Scientist: The target is a DUF4242 domain-containing protein from a Dehalococcoidia bacterium.

Target sequence: MPLYRIRRDVGEISQEDLDAASFRAIVCAPQFPGLKWVRSYWDRFGGRLDCIYEAVNAEQLEEHARVSRIPCDEVSEVTEMLPDTYLHG

Starting nanobody, numbered sequentially like the target: EVQLVESGGGLVQPGGSLRLSCAASGFTSSDYAFAWFRQAPGKEREFVAESPSGTPMVYGASVVGRFTMSRDDSKNTVYLQMNSLRAEDTAVYYCAATDRDVMTIGFAYWGQGTLVTVSS

Predicted structure:
Amino acid sequence: MPLYRIRRDVGEISQEDLDAASFRAIVCAPQFPGLKWVRSYWDRFGGRLDCIYEAVNAEQLEEHARVSRIPCDEVSEVTEMLPDTYLHG
Amino acid sequence: EVQLVESGGGLVQPGGSLRLSCAASGFTSSDYAFAWFRQAPGKEREFVAESPSGTPMVYGASVVGRFTMSRDDSKNTVYLQMNSLRAEDTAVYYCAATDRDVMTIGFAYWGQGTLVTVSS
Repeated sequence: MPLYRIRRDVGEISQEDLDAASFRAIVCAPQFPGLKWVRSYWDRFGGRLDCIYEAVNAEQLEEHARVSRIPCDEVSEVTEMLPDTYLHG
Repeated sequence: EVQLVESGGGLVQPGGSLRLSCAASGFTSSDYAFAWFRQAPGKEREFVAESPSGTPMVYGASVVGRFTMSRDDSKNTVYLQMNSLRAEDTAVYYCAATDRDVMTIGFAYWGQGTLVTVSS
């Protein structure tokens, strides 16, 4: 399954607003077969979220964001790199 | 002008039930997402439940299975049915609303809150 990074410009938000949005994202995810939230990084000072998802394509993620009412400012296909890949060879 | 007024708070014993109401005015409720938040004394405000327009109800982990949110668009009112109440549910409960087409995380309109006290 392709891996994506979504940049979300959220501005100054509270923990409870982010919690509500996260529950919306989870509830809306079953509408999109193959879509799986992997992890997110919240830059509180910069007002941004970076969310890592598996998805069939970028359009699936854009629609999930619309249905979930969460900003979706950039979607990029990415490849994960892990240190363990390089430690045994 | 959008206004939200909560009611139905009060004193209830542990294990009891209570239904909160939020009367909305100044808009057509079907175009809005509604949510309940709560704030216990000395704690941060906590998400409780949301009724996103056109999607399933969403519940916070601390209340799922015990609380049920509903809407009556003919009365422009949303409800929170709270069952199996516990002392830790004691808080001021706030109704919030936002236009479902606005792509922001937060809620634009807030009520003044209604106090729920769960005590023997």

Colleague: None of these binders has been made or tested, so structures and outcomes alike are predictions.

Scientist: What do Met103→Gln and Phe107→Tyr do in the binder's CDR3? Met103 rests against target Arg66 and Arg69, while Phe107 grazes Arg24 and Arg69.

Colleague: The pair is predicted to bind better and becomes the working design. Gln103 keeps both contacts and hydrogen-bonds to the target's Ile70 backbone, while Tyr107 hydrogen-bonds to Arg24. These polar additions probably outweigh a backbone bond lost between binder Thr104 and target Arg69.

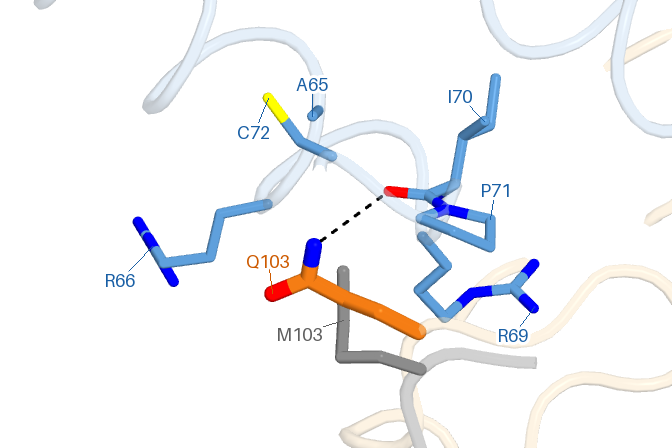
Met103→Gln near target Arg66, Arg69 and Ile70, with the old side chain gray, the new one orange and target residues blue. In every panel, a dashed line is a polar contact in that particular model; the text goes by what most predictions agree on, which may be fewer bonds.

Scientist: And Ile105→Asp with Gly106→Tyr? Ile105 nestles among target Val10, Ile13, Asp17, Ala21 and Pro71, and Gly106 brushes Asp17.

Colleague: That ranks far worse, with no reliable placement on the target. A carboxylate probably suits this mostly hydrophobic patch poorly, and tyrosine may crowd the loop.

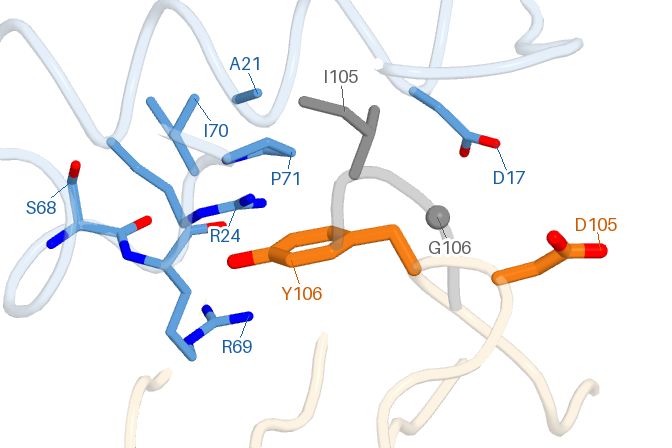
Ile105→Asp and Gly106→Tyr, overlaid on the earlier pose, near target Asp17, Ala21 and Pro71.

Scientist: What about Ile105→Arg with Thr104→Gln? Thr104 only skims target Arg24, Arg69 and Pro71.

Colleague: The design is expected to be a much weaker binder, and its position is uncertain. Both charged replacements suggest that the patch prefers a hydrophobic residue at 105, though neither comes alone.

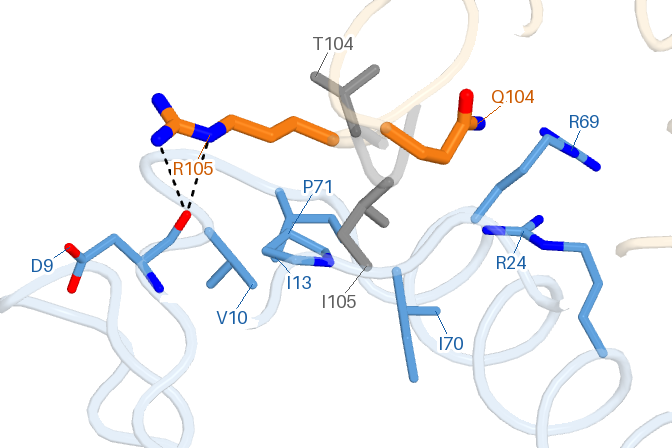
Ile105→Arg and Thr104→Gln near target Val10, Ile13 and Pro71.

Scientist: In CDR2, Val58 lies against target Phe23, Arg24 and Val27. How does Val58→Ala fare with Thr104→Asn?

Colleague: It is predicted to bind worse. Ala58 retains only Val27, while Asn104 stays as peripheral as threonine. Reduced packing along the target's helix is the likely cost.

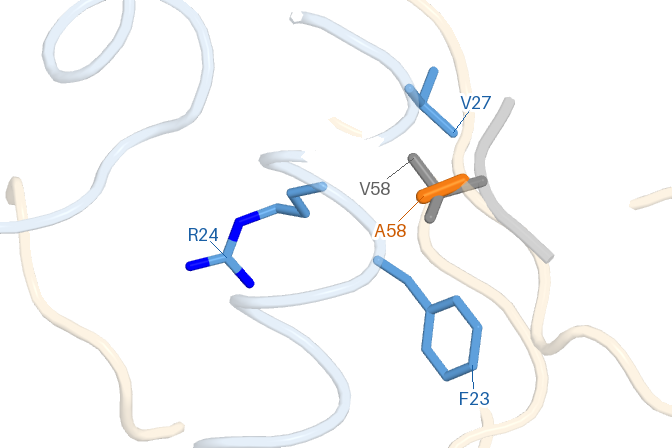
Val58→Ala beside target Phe23, Arg24 and Val27.

Scientist: Take Tyr59→Lys and Tyr107→Leu. Tyr59, in CDR2, grazes target Phe23, and Tyr107 has its bond to Arg24.

Colleague: They are predicted to destabilize the complex greatly, leaving no dependable pose. Leucine cannot make that hydrogen bond, which may matter, but lysine could contribute too.

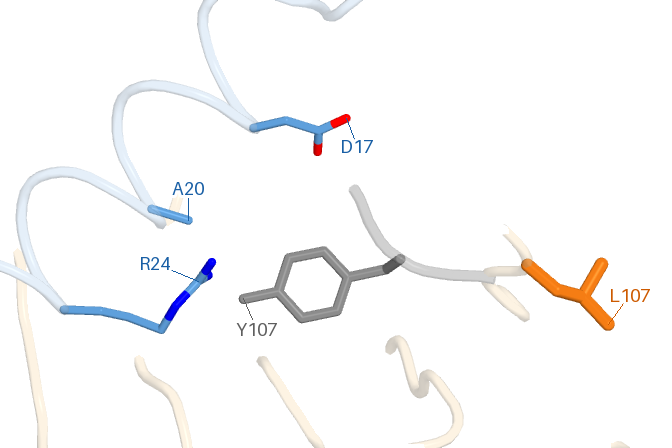
Tyr107→Leu, overlaid on the earlier pose, near target Asp17, Ala20 and Arg24.

Scientist: How about Glu50→Thr, Tyr59→Phe and Gln103→Arg? Glu50, in CDR2, forms salt bridges with target Arg24 and Arg69, Tyr59 brushes Phe23, and Gln103 meets Arg66, Arg69 and Ile70.

Colleague: The trio ranks much worse and finds no convincing position. Removing an acid and adding a base beside these target arginines probably upsets the charge balance.

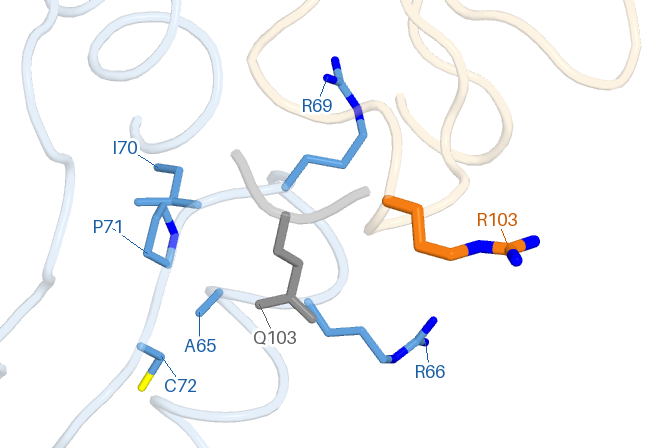
Gln103→Arg, overlaid on the earlier pose, near target Arg66, Arg69 and Ile70.

Scientist: And Tyr59→Arg, Asp99→Leu and Arg100→Tyr? Tyr59 has that light Phe23 contact, and the two CDR3 residues just reach target Arg69.

Colleague: Together they are predicted to be neutral, so the working design stands. All three replacements remain marginal, which may explain the tolerance. A salt bridge between binder Arg45 and target Glu16 brings no evident net gain.

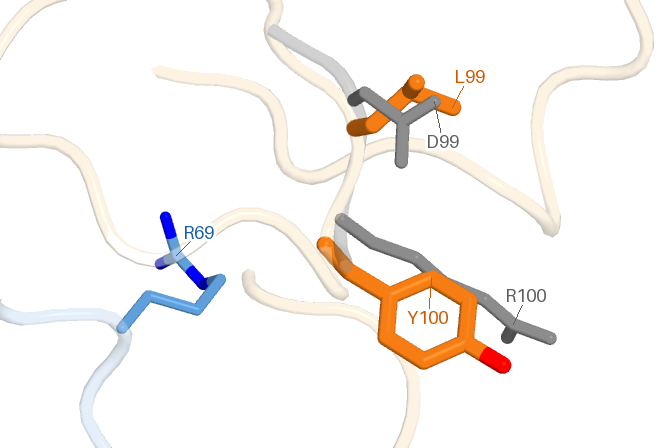
Arg100→Tyr and Asp99→Leu near target Arg69.

Scientist: Suppose Val58→Met joins Tyr107→Asp, changing the valine on target Phe23, Arg24 and Val27 and the tyrosine bonded to Arg24.

Colleague: That is predicted to be strongly deleterious, with no trustworthy pose. Aspartate complements arginine's charge but may be too short here, and methionine may not fit valine's space.

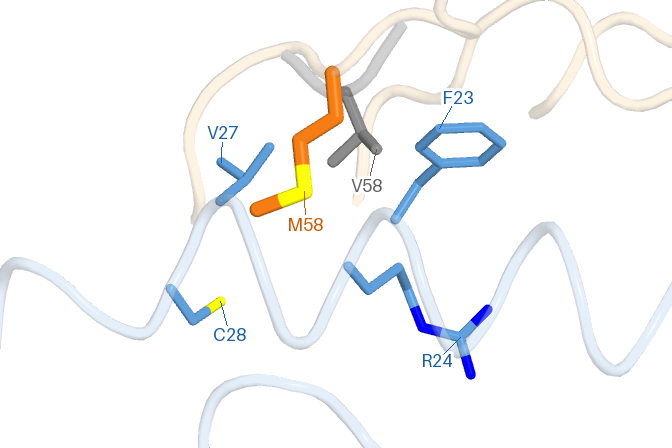
Val58→Met, overlaid on the earlier pose, near target Phe23, Arg24 and Val27.

Scientist: What of Pro56→Leu with Tyr107→Phe? Pro56, in CDR2, now lightly touches target Val27, and Tyr107 bonds to Arg24.

Colleague: This design ranks worse. Leu56 packs against Val27, and binder Thr104 regains its backbone bond, but Phe107 merely skims target Asp17, Arg24 and Arg69. Losing the hydroxyl's hydrogen bond plausibly outweighs those gains.

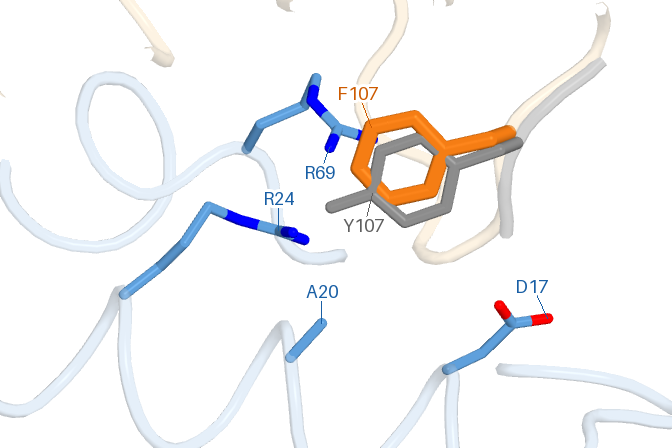
Tyr107→Phe near target Asp17, Arg24 and Arg69.

Scientist: And Val58→Leu with Thr104→Tyr? The valine sits on target Phe23, Arg24 and Val27, and the threonine hardly reaches Arg24, Arg69 and Pro71.

Colleague: Predicted binding is far worse, and the placement is unreliable. Either larger side chain could crowd the interface.

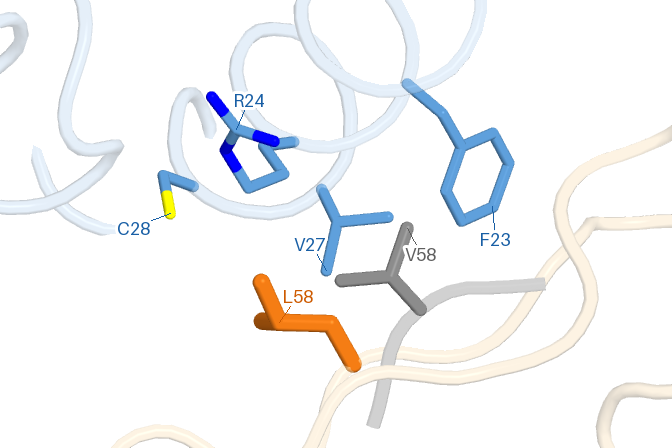
Val58→Leu beside target Phe23, Arg24 and Val27.

Scientist: Consider Arg100→Glu with Thr104→Lys. Both old residues graze target Arg69, and Thr104 also brushes Arg24 and Pro71.

Colleague: The result is expected to be a stronger binder and becomes the working design. Glu100 forms a salt bridge with Arg69, while Lys104 has no lasting target contact. Replacing repulsion with attraction probably helps, even though binder Gln103 loses Arg66 and its bond to Ile70.

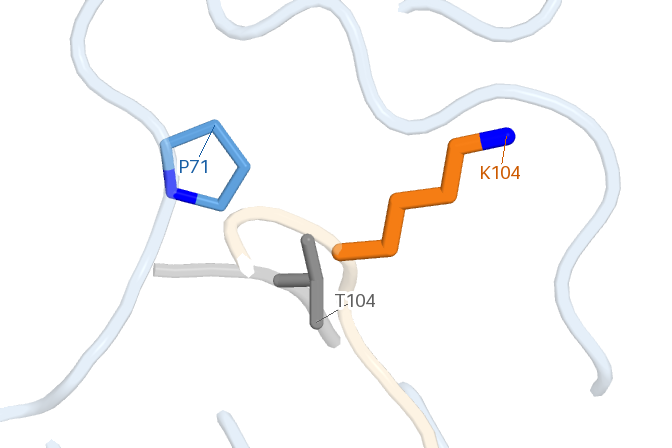
Thr104→Lys near target Pro71.

Scientist: What happens with Pro52→Ile and Val102→Lys? Pro52, in CDR2, barely reaches target Arg69, and Val102, in CDR3, has no consistent contact.

Colleague: The pair ranks far worse, without a credible pose. The old contacts don't explain it, though altered loop shape or added positive charge might.

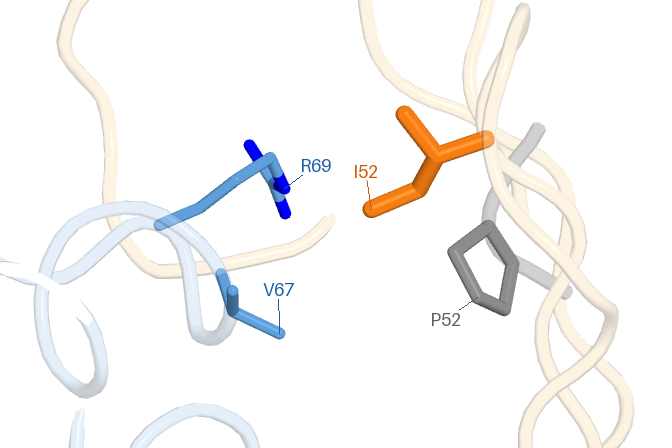
Pro52→Ile near target Val67 and Arg69.

Scientist: And Pro52→Arg, Thr55→Tyr and Tyr59→Phe, all in CDR2? The old residues lightly touch target Arg69, Val67 and Phe23, respectively.

Colleague: They are predicted to stabilize the complex, so this becomes the working design. Arg52 hydrogen-bonds to the Val67 backbone, Tyr55 packs against Val67, and Phe59 stays peripheral. That double hold may offset Arg52's like charge near Arg69 and some lost packing at binder Glu100 and Ile105.

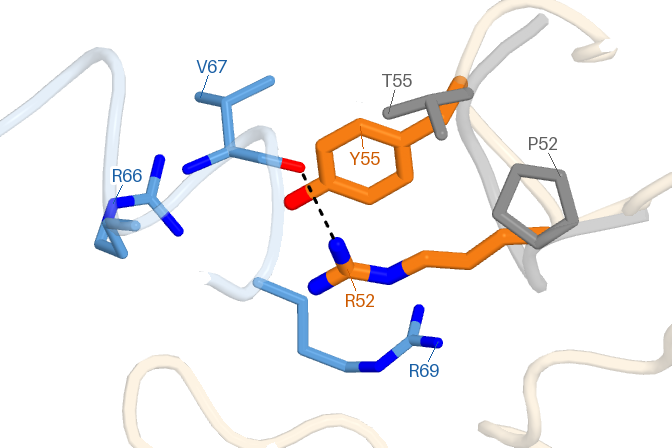
Pro52→Arg and Thr55→Tyr near target Arg66, Val67 and Arg69.

Scientist: How do Arg52→Ile and Glu100→Ser compare? Arg52 bonds to target Val67 and lies near Arg69, which Glu100 now only grazes.

Colleague: They are predicted to bind much worse. Ile52 rests on target Arg24 instead, and Ser100 remains marginal. Losing the Val67 bond and an acid near Arg69 could both matter, even with binder Gln103 recovering its contacts.

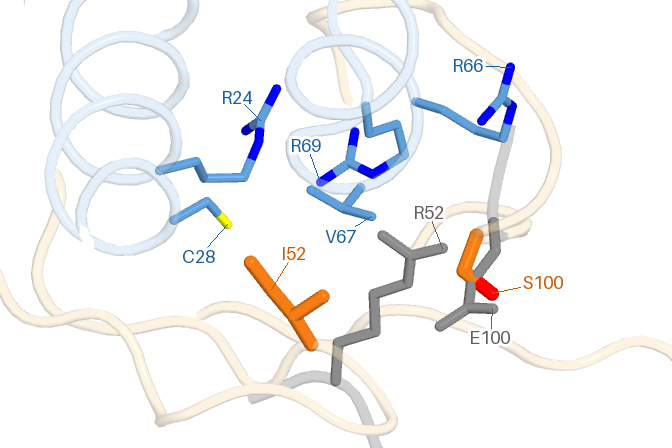
Arg52→Ile and Glu100→Ser near target Arg24, Val67 and Arg69.

Scientist: What if Arg52→Ile comes with Val58→Ser, changing the residue bonded to target Val67 and the one covering Phe23, Arg24 and Val27?

Colleague: Expect a far weaker binder. Ile52 again meets Arg24, Ser58 keeps only Phe23, and binder Glu50 loses its salt bridge to Arg69. Tyr55 gains target Val27 and Cys28, suggesting that CDR2 shifts.

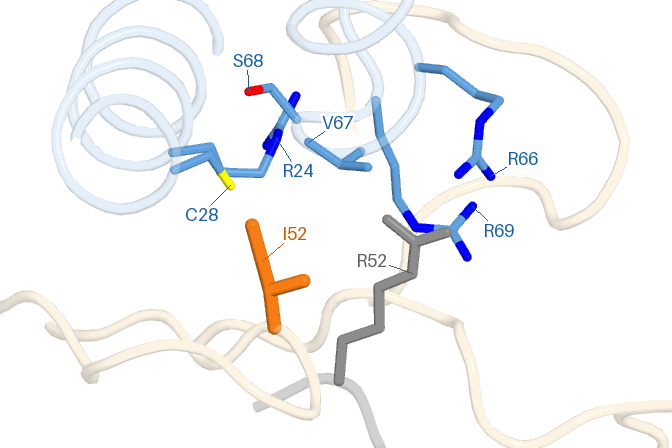
Arg52→Ile near target Arg24, Val67 and Arg69.

Scientist: And Arg52→Ile with Tyr107→Phe? The old residues hydrogen-bond to target Val67 and Arg24, respectively.

Colleague: That also ranks far worse. Ile52 packs on Arg24 and Phe107 on target Ala20, but both hydrogen bonds vanish, along with Glu50's bridge to Arg69. Binder Tyr55's new contacts with Cys28 and Gln31 apparently cannot compensate. Every Ile52 design fares badly, although each carries another mutation.

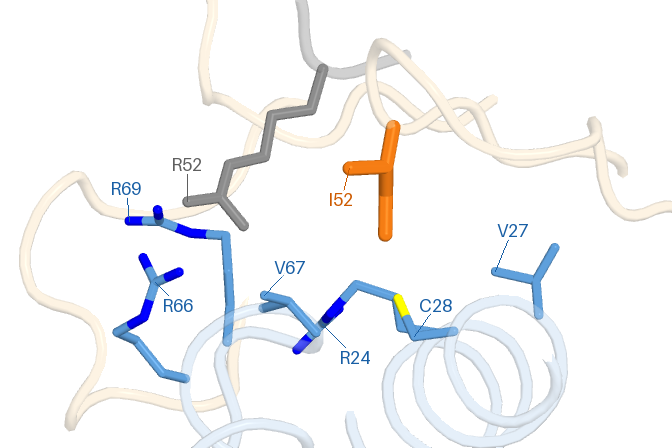
Arg52→Ile near target Arg24, Cys28 and Val67.

Scientist: Which design is best overall?

Colleague: The one carrying Pro52→Arg, Thr55→Tyr, Tyr59→Phe, Arg100→Glu, Met103→Gln, Thr104→Lys and Phe107→Tyr. It ranks far better than the start, with moderate confidence in its predicted interface.

Final sequence: EVQLVESGGGLVQPGGSLRLSCAASGFTSSDYAFAWFRQAPGKEREFVAESRSGYPMVFGASVVGRFTMSRDDSKNTVYLQMNSLRAEDTAVYYCAATDEDVQKIGYAYWGQGTLVTVSS

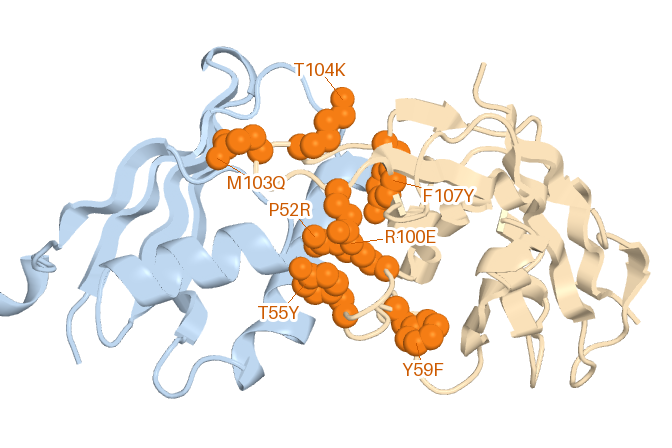
The whole final complex, with the target pale blue, the binder pale orange and side chains that differ from the start as orange spheres.

Scientist: So what does this target want from a binder?

Colleague: The predictions favor hydrophobic packing combined with well-placed polar partners. Binder Ile105 covers target Ile13, Ala21 and Pro71, while compact Val58 sits on Phe23, Arg24 and Val27. Pro56 adds to the Val27 contact, and framework Phe37, Arg45 and Phe47 meet target Glu16, Ala20 and Phe23.

Target Arg24 and Arg69 suit an acid at binder position 50, with Tyr107's hydroxyl also serving Arg24. An acid at 100 may help, though its salt bridge does not persist. Near target Val67, the models favor a long hydrogen-bond donor at 52 and an aromatic ring at 55, while binder Val102 pairs with the Ile70 backbone.

They disfavor charge at 105, resizing Val58, isoleucine at 52, and giving up Glu50 or Tyr107. Because mutations always come in groups, each single-position preference remains an inference.